# Fitting a nanobody to a DeoR-type protein from Puia dinghuensis

The starting design was a nanobody of 119 residues, set against a largely helical surface of an HTH deoR-type domain-containing protein from Puia dinghuensis. All structures and binding effects described here were computed, not measured.

Target sequence: MQVSADRMQRMLIILQNLRDSITLNIALLSEQFNTSGRTIRRDLEMLEQHGWVKSAGATRNKQYSLTEEGLKKLNDLD

Starting nanobody: QVQLVESGGGLVQAGGSLRLSCAASGSISSFYFMGWYRQAPGKQRELVATIIGRRIKVYADSVKGRFTISRDNAKNTVYLQMNSLKPEDTAVYYCRHFRLTDYTALNYWGQGTQVTVSS

Predicted structure:
């Protein structure tokens, strides 16, 4: 995955929070990284496309969780 | 309540080195994000380096190979070793700690330390 440092930071923090069972709040994340909710959703879509994150529920209220592959990847890196 | 205090800034000639320190008050052993940002006059604050979790490090492309982030958990201190400094590195450097809970985001910034690189 070839991404900017800002995007890499956001995605890794998202994965860390999911590993810690923190419920993701798009608005809080967008505020913390001084970016848009659209950008945070794109980060999540990329993580899902890589098979590290999965989603469930309706478009406006999706719930995200870490896959087994995502957990393994994060643990190998950390 | 966490407070972050940066130190180690100063004036240095191009090609020189500085080591920045960010000391945190209180216990941050459960916090997984520590990072360095910088802001030059007239520019937006930008990410320089971050350490995530225990050992994951991310660097801006402009500093890769020259800067190294590290952490001493016993001292609650994060360091930024800056080598081969360039005039373009001139900025105020800020330390940041960030943590989410289910209810809110806890976001802490230091007051900044000036780094000036002369040619």
């Amino acid at each position: 995955m070839q991404v900017s440092a800002d995007r890499m930071q956001r995605m890794l923090i998202i994965l860390q929070n999911l590993r810690d069972s923190i419920t993701l709040n798009i608005a809080l994340l967008s505020e913390q990284f001084n970016t848009s909710g659209r950008t945070i959703r794109r980060d999540l879509e990329m993580l899902e496309q890589h098979g590290w994150v999965k989603s469930a529920g309706a478009t406006r209220n999706k719930q995200y969780s870490l896959t087994e592959e995502g957990l393994k990847k994060l643990n190998d890196l950390d | 309540q966490v407070q972050l205090v940066e130190s180690g800034g100063g004036l240095v000639q191009a090609g020189g080195s500085l080591r920045l320190s960010c000391a945190a008050s209180g216990s941050i052993s459960s916090f997984y994000f520590m990072g360095w940002y910088r802001q030059a006059p007239g520019k937006q604050r930008e990410l320089v380096a971050t350490i995530i979790g225990r050992r994951i490090k991310v660097y801006a492309d402009s500093v890769k190979g020259r800067f190294t982030i590290s952490r001493d958990n016993a001292k609650n201190t994060v360091y930024l070793q800056m080598n081969s400094l360039k005039p373009e590195d001139t900025a105020v450097y800020y330390c940041r700690h960030f943590r989410l809970t289910d209810y809110t985001a806890l976001n802490y910034w230091g007051q900044g330390t000036q780094v000036t690189v002369s040619s």

Residues are numbered sequentially along each chain, not by an antibody scheme. The binder's framework and CDR2 loop lay along the target helix bearing A5, Q9 and I13, and CDR2 also reached the target's last residue, D78. CDR1 met the same helix, while CDR3 stretched from it to target T23, Q32 and F33.

Each step made one replacement in the baseline, the best design so far.

## Step 1: F to T at position 98

Binder F98, in CDR3, rested against target I13, Q32 and F33. In the threonine variant, the predicted hold on the target was far weaker, and the baseline stayed. The variant could not be placed reliably, but threonine was probably too small and polar for this mostly greasy patch.

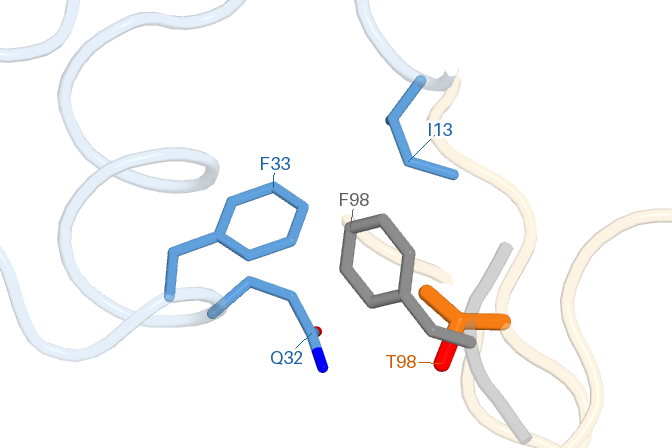
F to T at position 98, with the old side chain gray, the new one orange, and target I13, Q32 and F33 blue. Throughout, dashed lines are the polar contacts of just the one model drawn; some don't hold up in repeat predictions, and the text doesn't count them.

## Step 2: T to Q at position 50

The binder's framework residue T50 sat against target Q9. With glutamine there, predicted affinity fell sharply, and the replacement was dropped. No dependable structure emerged. The longer side chain may have crowded Q9, which binder Y37 and L47 also contacted.

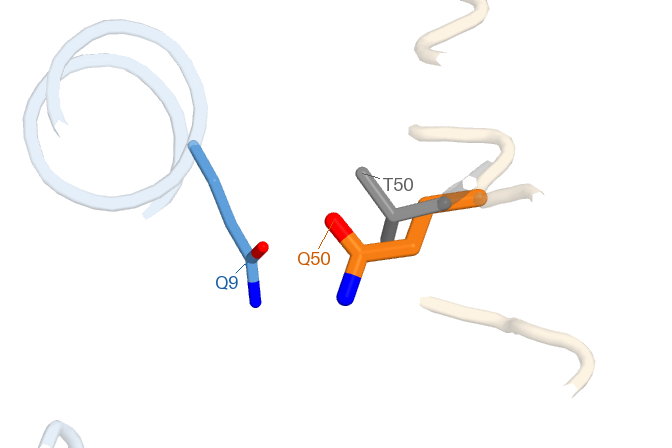
T to Q at position 50, beside target Q9.

## Step 3: V to T at position 58

Binder V58, in CDR2, touched target A5 and M8. Following the change to threonine, the binder was predicted to bind much more weakly, so valine stayed. The new arrangement was uncertain. Since the two side chains are similar in shape, the likely cost was a hydroxyl facing nonpolar neighbours.

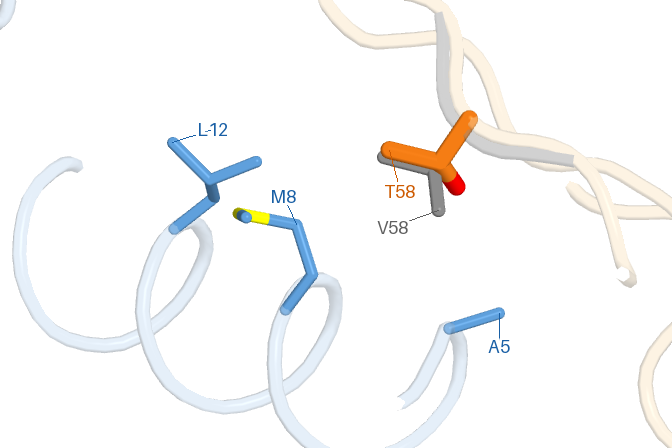
V to T at position 58 near target A5, M8 and L12, with the variant laid onto the earlier design's pose.

## Step 4: D to P at position 102

Binder D102, in CDR3, hydrogen-bonded to the backbone of target T23. The proline variant had a far weaker computed hold and was discarded. Its contacts could not be trusted, but proline's side chain cannot make that bond, and its ring may also have distorted the loop.

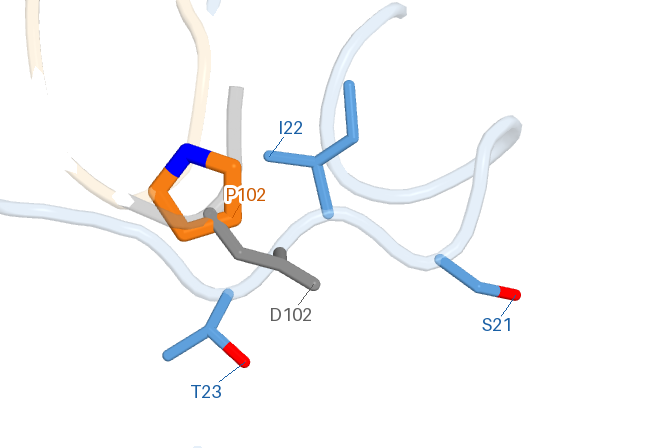
D to P at position 102, beside target S21, I22 and T23.

## Step 5: Y to F at position 32

Binder Y32, in CDR1, only grazed target Q16 and D20. When the binder carried phenylalanine, its expected affinity dropped steeply, and tyrosine was retained. The variant had no clear placement, and those faint original contacts did not explain why losing a hydroxyl cost so much.

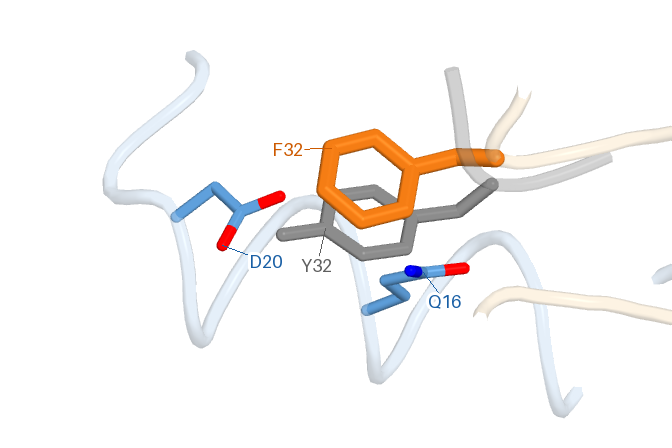
Y to F at position 32, near target Q16 and D20.

## Step 6: I to L at position 52

Binder I52, in CDR2, nestled among target Q9, L12, I13 and Q16. After the switch to leucine, modelled binding was far weaker, and isoleucine remained. No reliable complex was obtained. Leucine has the same size but branches differently, which suggests a site sensitive to shape.

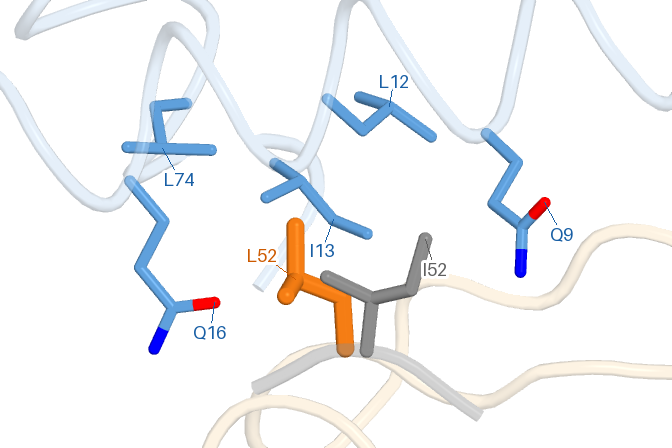
I to L at position 52, with target Q9, L12, I13, Q16 and L74.

## Step 7: T to D at position 101

Binder T101, in CDR3, brushed target I22. In the aspartate variant, the predicted hold was much weaker, so the baseline stood. Where the variant sat was unclear. A charge beside nonpolar I22 may have been costly, or the loop may have depended on threonine.

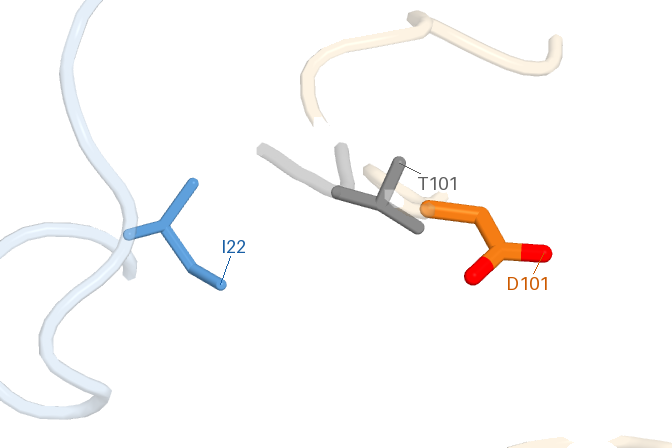
T to D at position 101 near target I22, with the variant laid onto the earlier design's pose.

## Step 8: R to Y at position 55

Binder R55, in CDR2, hydrogen-bonded to the backbone of target D76, L77 and D78. It also leaned on D78 and bonded to it through its own backbone. With tyrosine, computed affinity fell a long way, and arginine stayed. No trustworthy structure resulted, but a neutral ring probably suited this acidic chain end less than a flexible, positive side chain.

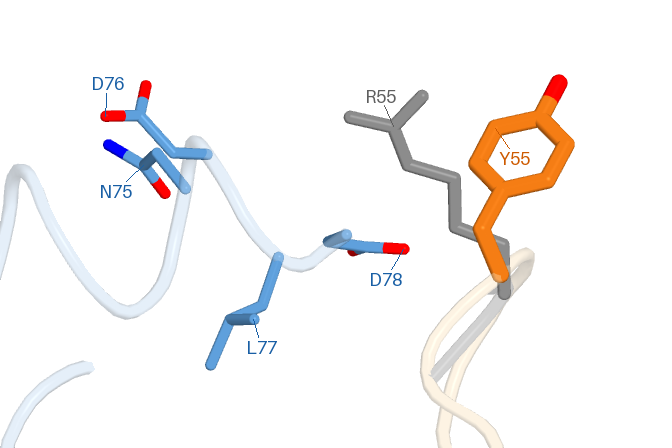
R to Y at position 55, beside target N75, D76, L77 and D78.

## Step 9: F to R at position 31

Binder F31, in CDR1, had no consistent contact with the target. Following its replacement by arginine, the binder was predicted to bind more strongly and became the new baseline. R31 formed a salt bridge with target D20, while binder I52 lost its contact with target Q9. The gain plausibly came from giving an idle position a charged partner.

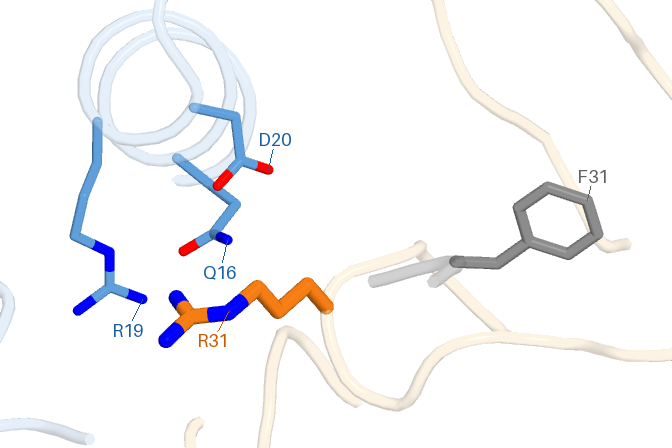
F to R at position 31 near target Q16, R19 and D20, with the old binder laid onto the new pose.

## Step 10: L to W at position 100

In the new baseline, binder L100 of CDR3 lay against target N17, L29 and Q32. The tryptophan variant's modelled hold was far weaker, and it was set aside. W100 met target I13, N17 and I22. Binder I52 traded target I13 for Q9, and binder D102 lost its bond to the target's T23 backbone. The bulky ring seems to have unsettled the surrounding fit.

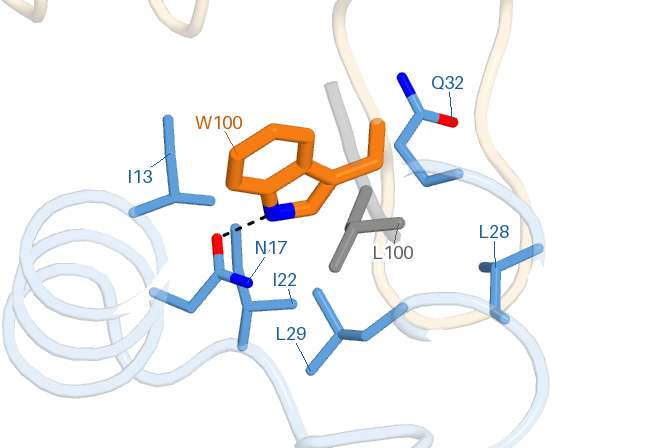
L to W at position 100, with target I13, N17, I22, L28, L29 and Q32.

## Step 11: T to V at position 101

Binder T101 still skimmed target I22. With valine there, predicted affinity fell, so threonine stayed. V101 made no lasting contact. Binder R31 gained a backbone bond to target Q16, and binder R96 and N107 engaged target Q32, but binder L100 left Q32 and the D102 bond to target T23 disappeared. Since aspartate also fared poorly, threonine's small, neutral, polar side chain may have helped shape the loop.

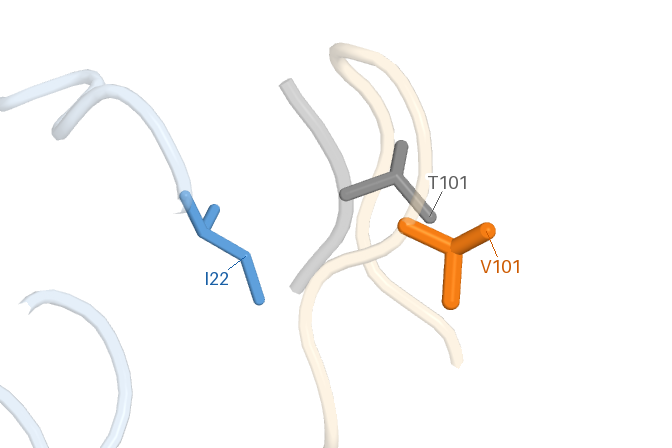
T to V at position 101, near target I22.

## Step 12: A to L at position 105

Binder A105, in CDR3, made only glancing contact with target L28 and Q32. After the change to leucine, computed binding was much weaker, and alanine was kept. The variant found no convincing position, perhaps because there was too little room for a larger side chain.

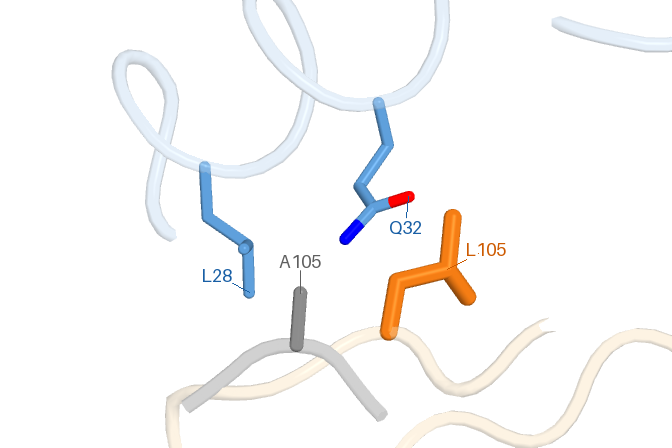
A to L at position 105, beside target L28 and Q32.

## Step 13: T to S at position 104

Binder T104, in CDR3, lightly touched target L28. In the serine variant, the predicted hold was essentially unchanged, and the baseline kept threonine. S104 touched L28 just as lightly, suggesting that the missing methyl group had contributed little.

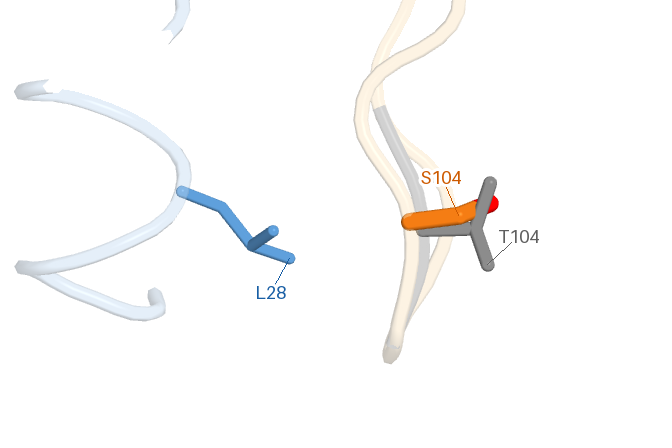
T to S at position 104, near target L28.

## Step 14: I to W at position 52

Binder I52 now sat against target L12, I13 and Q16. When the binder carried tryptophan, its expected affinity plunged, and the replacement was rejected. Its placement was unresolved. Together with the leucine result, this pointed to a snug site that tolerated neither extra bulk nor different branching.

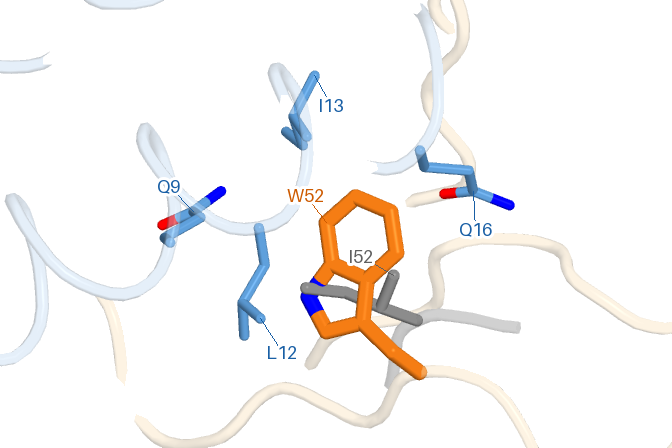
I to W at position 52, with target Q9, L12, I13 and Q16.

## Step 15: F to L at position 98

Binder F98 still contacted target I13, Q32 and F33. Following the change to leucine, the binder was predicted to bind about as strongly as before, and phenylalanine stayed. L98 kept Q32 and F33 but lost I13. Binder R96 and N107 gained hydrogen bonds to target Q32 as binder L100 left it, and binder R31 bonded to target Q16. Given threonine's poor showing, a sizeable hydrophobic group probably mattered more than an aromatic ring.

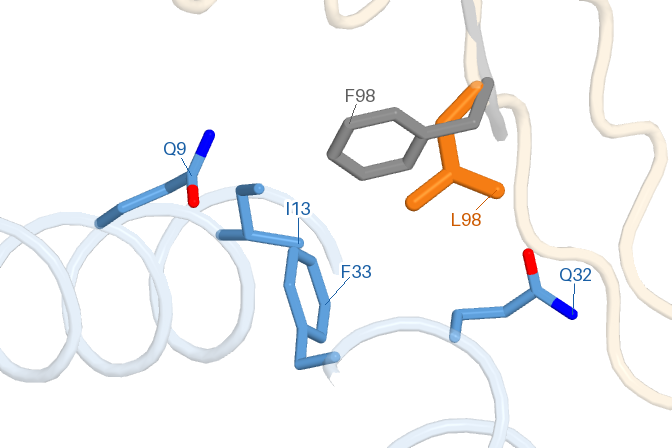
F to L at position 98, with target Q9, I13, Q32 and F33.

## Step 16: R to Y at position 55

In this baseline, binder R55 bonded to the backbone of target D76 and D78 and rested on D78. The tyrosine variant's computed hold was weaker, so arginine remained. Y55 still lay against D78 and bonded to it through its own backbone, but the side-chain bonds vanished, as did binder R54's bond to the D78 backbone. Both tyrosine results suggested that arginine's hydrogen bonds helped secure the target's tail.

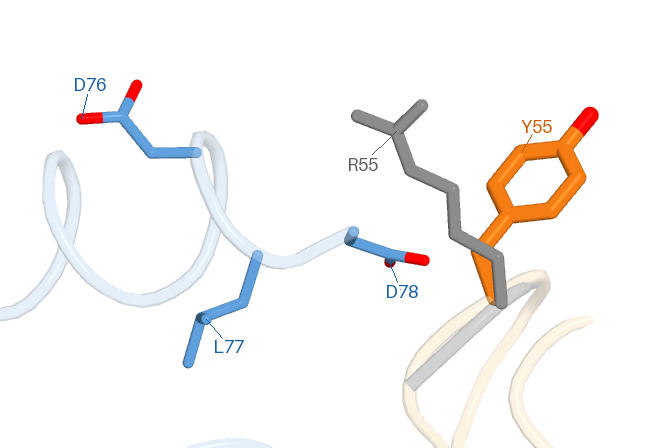
R to Y at position 55, beside target D76, L77 and D78.

## Step 17: F to M at position 33

The binder's own F33, in CDR1, covered target I13, Q16 and N17. With methionine, predicted affinity held roughly steady, and the baseline did not change. M33 touched only I13. Binder R31 and R96 gained bonds to target Q16 and Q32 respectively, while binder L100 lost Q32. The ring's broader coverage was apparently dispensable.

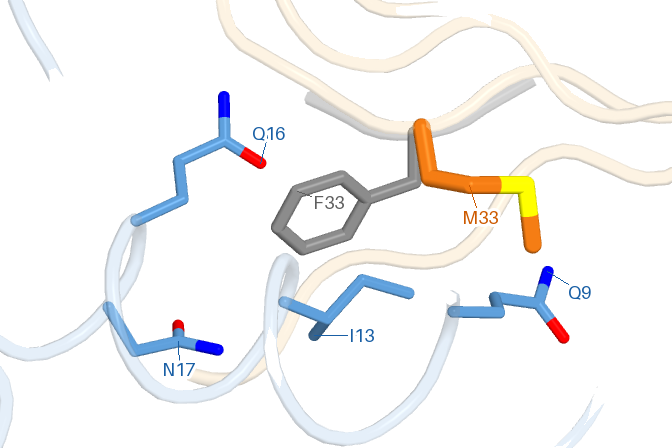
F to M at position 33, with target Q9, I13, Q16 and N17.

## Step 18: V to T at position 58

Binder V58 still met target A5 and M8, now in a design carrying R31. After the switch to threonine, modelled binding was far weaker, and valine stayed. Again no reliable arrangement appeared, reinforcing the inference that this patch disfavored a polar group.

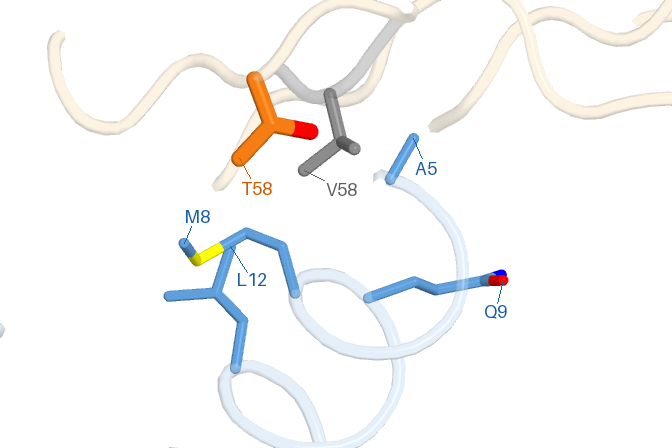
V to T at position 58, with target A5, M8, Q9 and L12.

## Step 19: F to N at position 33

Binder F33 lay across target I13, Q16 and N17. In the asparagine variant, the predicted hold was stronger, and it became the baseline. N33 kept the I13 contact and hydrogen-bonded to Q16. Elsewhere, binder I52 exchanged target Q16 for Q9, D102 added a bond to target T23, and A105 met target E31. Since methionine had made little difference, the amide's bond to Q16 was a likelier cause than removal of the ring, though the other shifts may have helped.

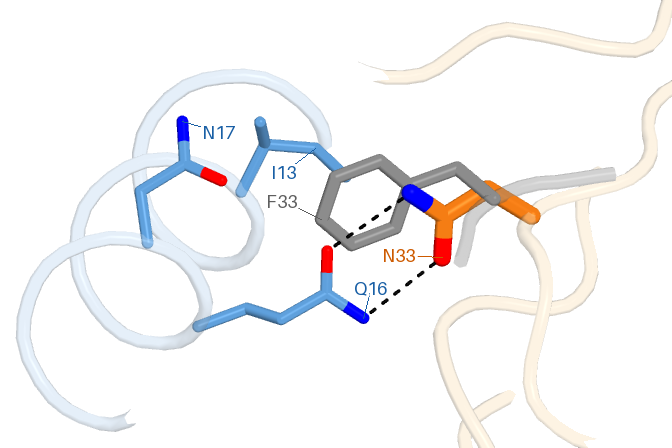
F to N at position 33, beside target I13, Q16 and N17.

## The resulting design

The best design overall was: QVQLVESGGGLVQAGGSLRLSCAASGSISSRYNMGWYRQAPGKQRELVATIIGRRIKVYADSVKGRFTISRDNAKNTVYLQMNSLKPEDTAVYYCRHFRLTDYTALNYWGQGTQVTVSS

It carried F to R at position 31 and F to N at position 33, and its predicted binding was far better than the starting design's. Its interface was modelled with confidence. However, binder R31 no longer showed the salt bridge to target D20 and instead lay close to the like-charged target R19, leaving the reason for its benefit uncertain.

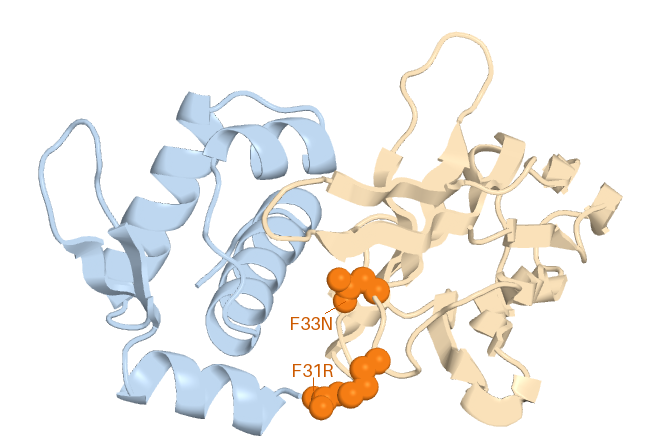
The whole final complex, with the target pale blue, the binder pale orange and the side chains that differ from the start as orange spheres.

## What this target wants from a binder

The predictions favor closely fitted hydrophobic side chains on the target's helices: isoleucine at binder position 52 against target L12 and I13, valine at 58 against A5 and M8, phenylalanine or leucine at 98 against Q32 and F33, and leucine at 100 against L29 and Q32.

Around that core, they favor polar partners: threonine at binder position 50 beside target Q9, arginine at 55 for the target's acidic tail, and aspartate at 102 for target T23. Both predicted gains came in CDR1, where phenylalanines gave way to arginine at 31 and to asparagine at 33, facing target Q16.

The predictions argue against extra bulk at binder positions 50, 52, 100 and 105, threonine at 58 or 98, tyrosine at 55 and proline at 102. They also favor keeping binder Y32 and T101 despite their faint contacts. Serine was tolerated at 104, but at 32, 52 and 58 even a seemingly conservative replacement carried a large predicted cost.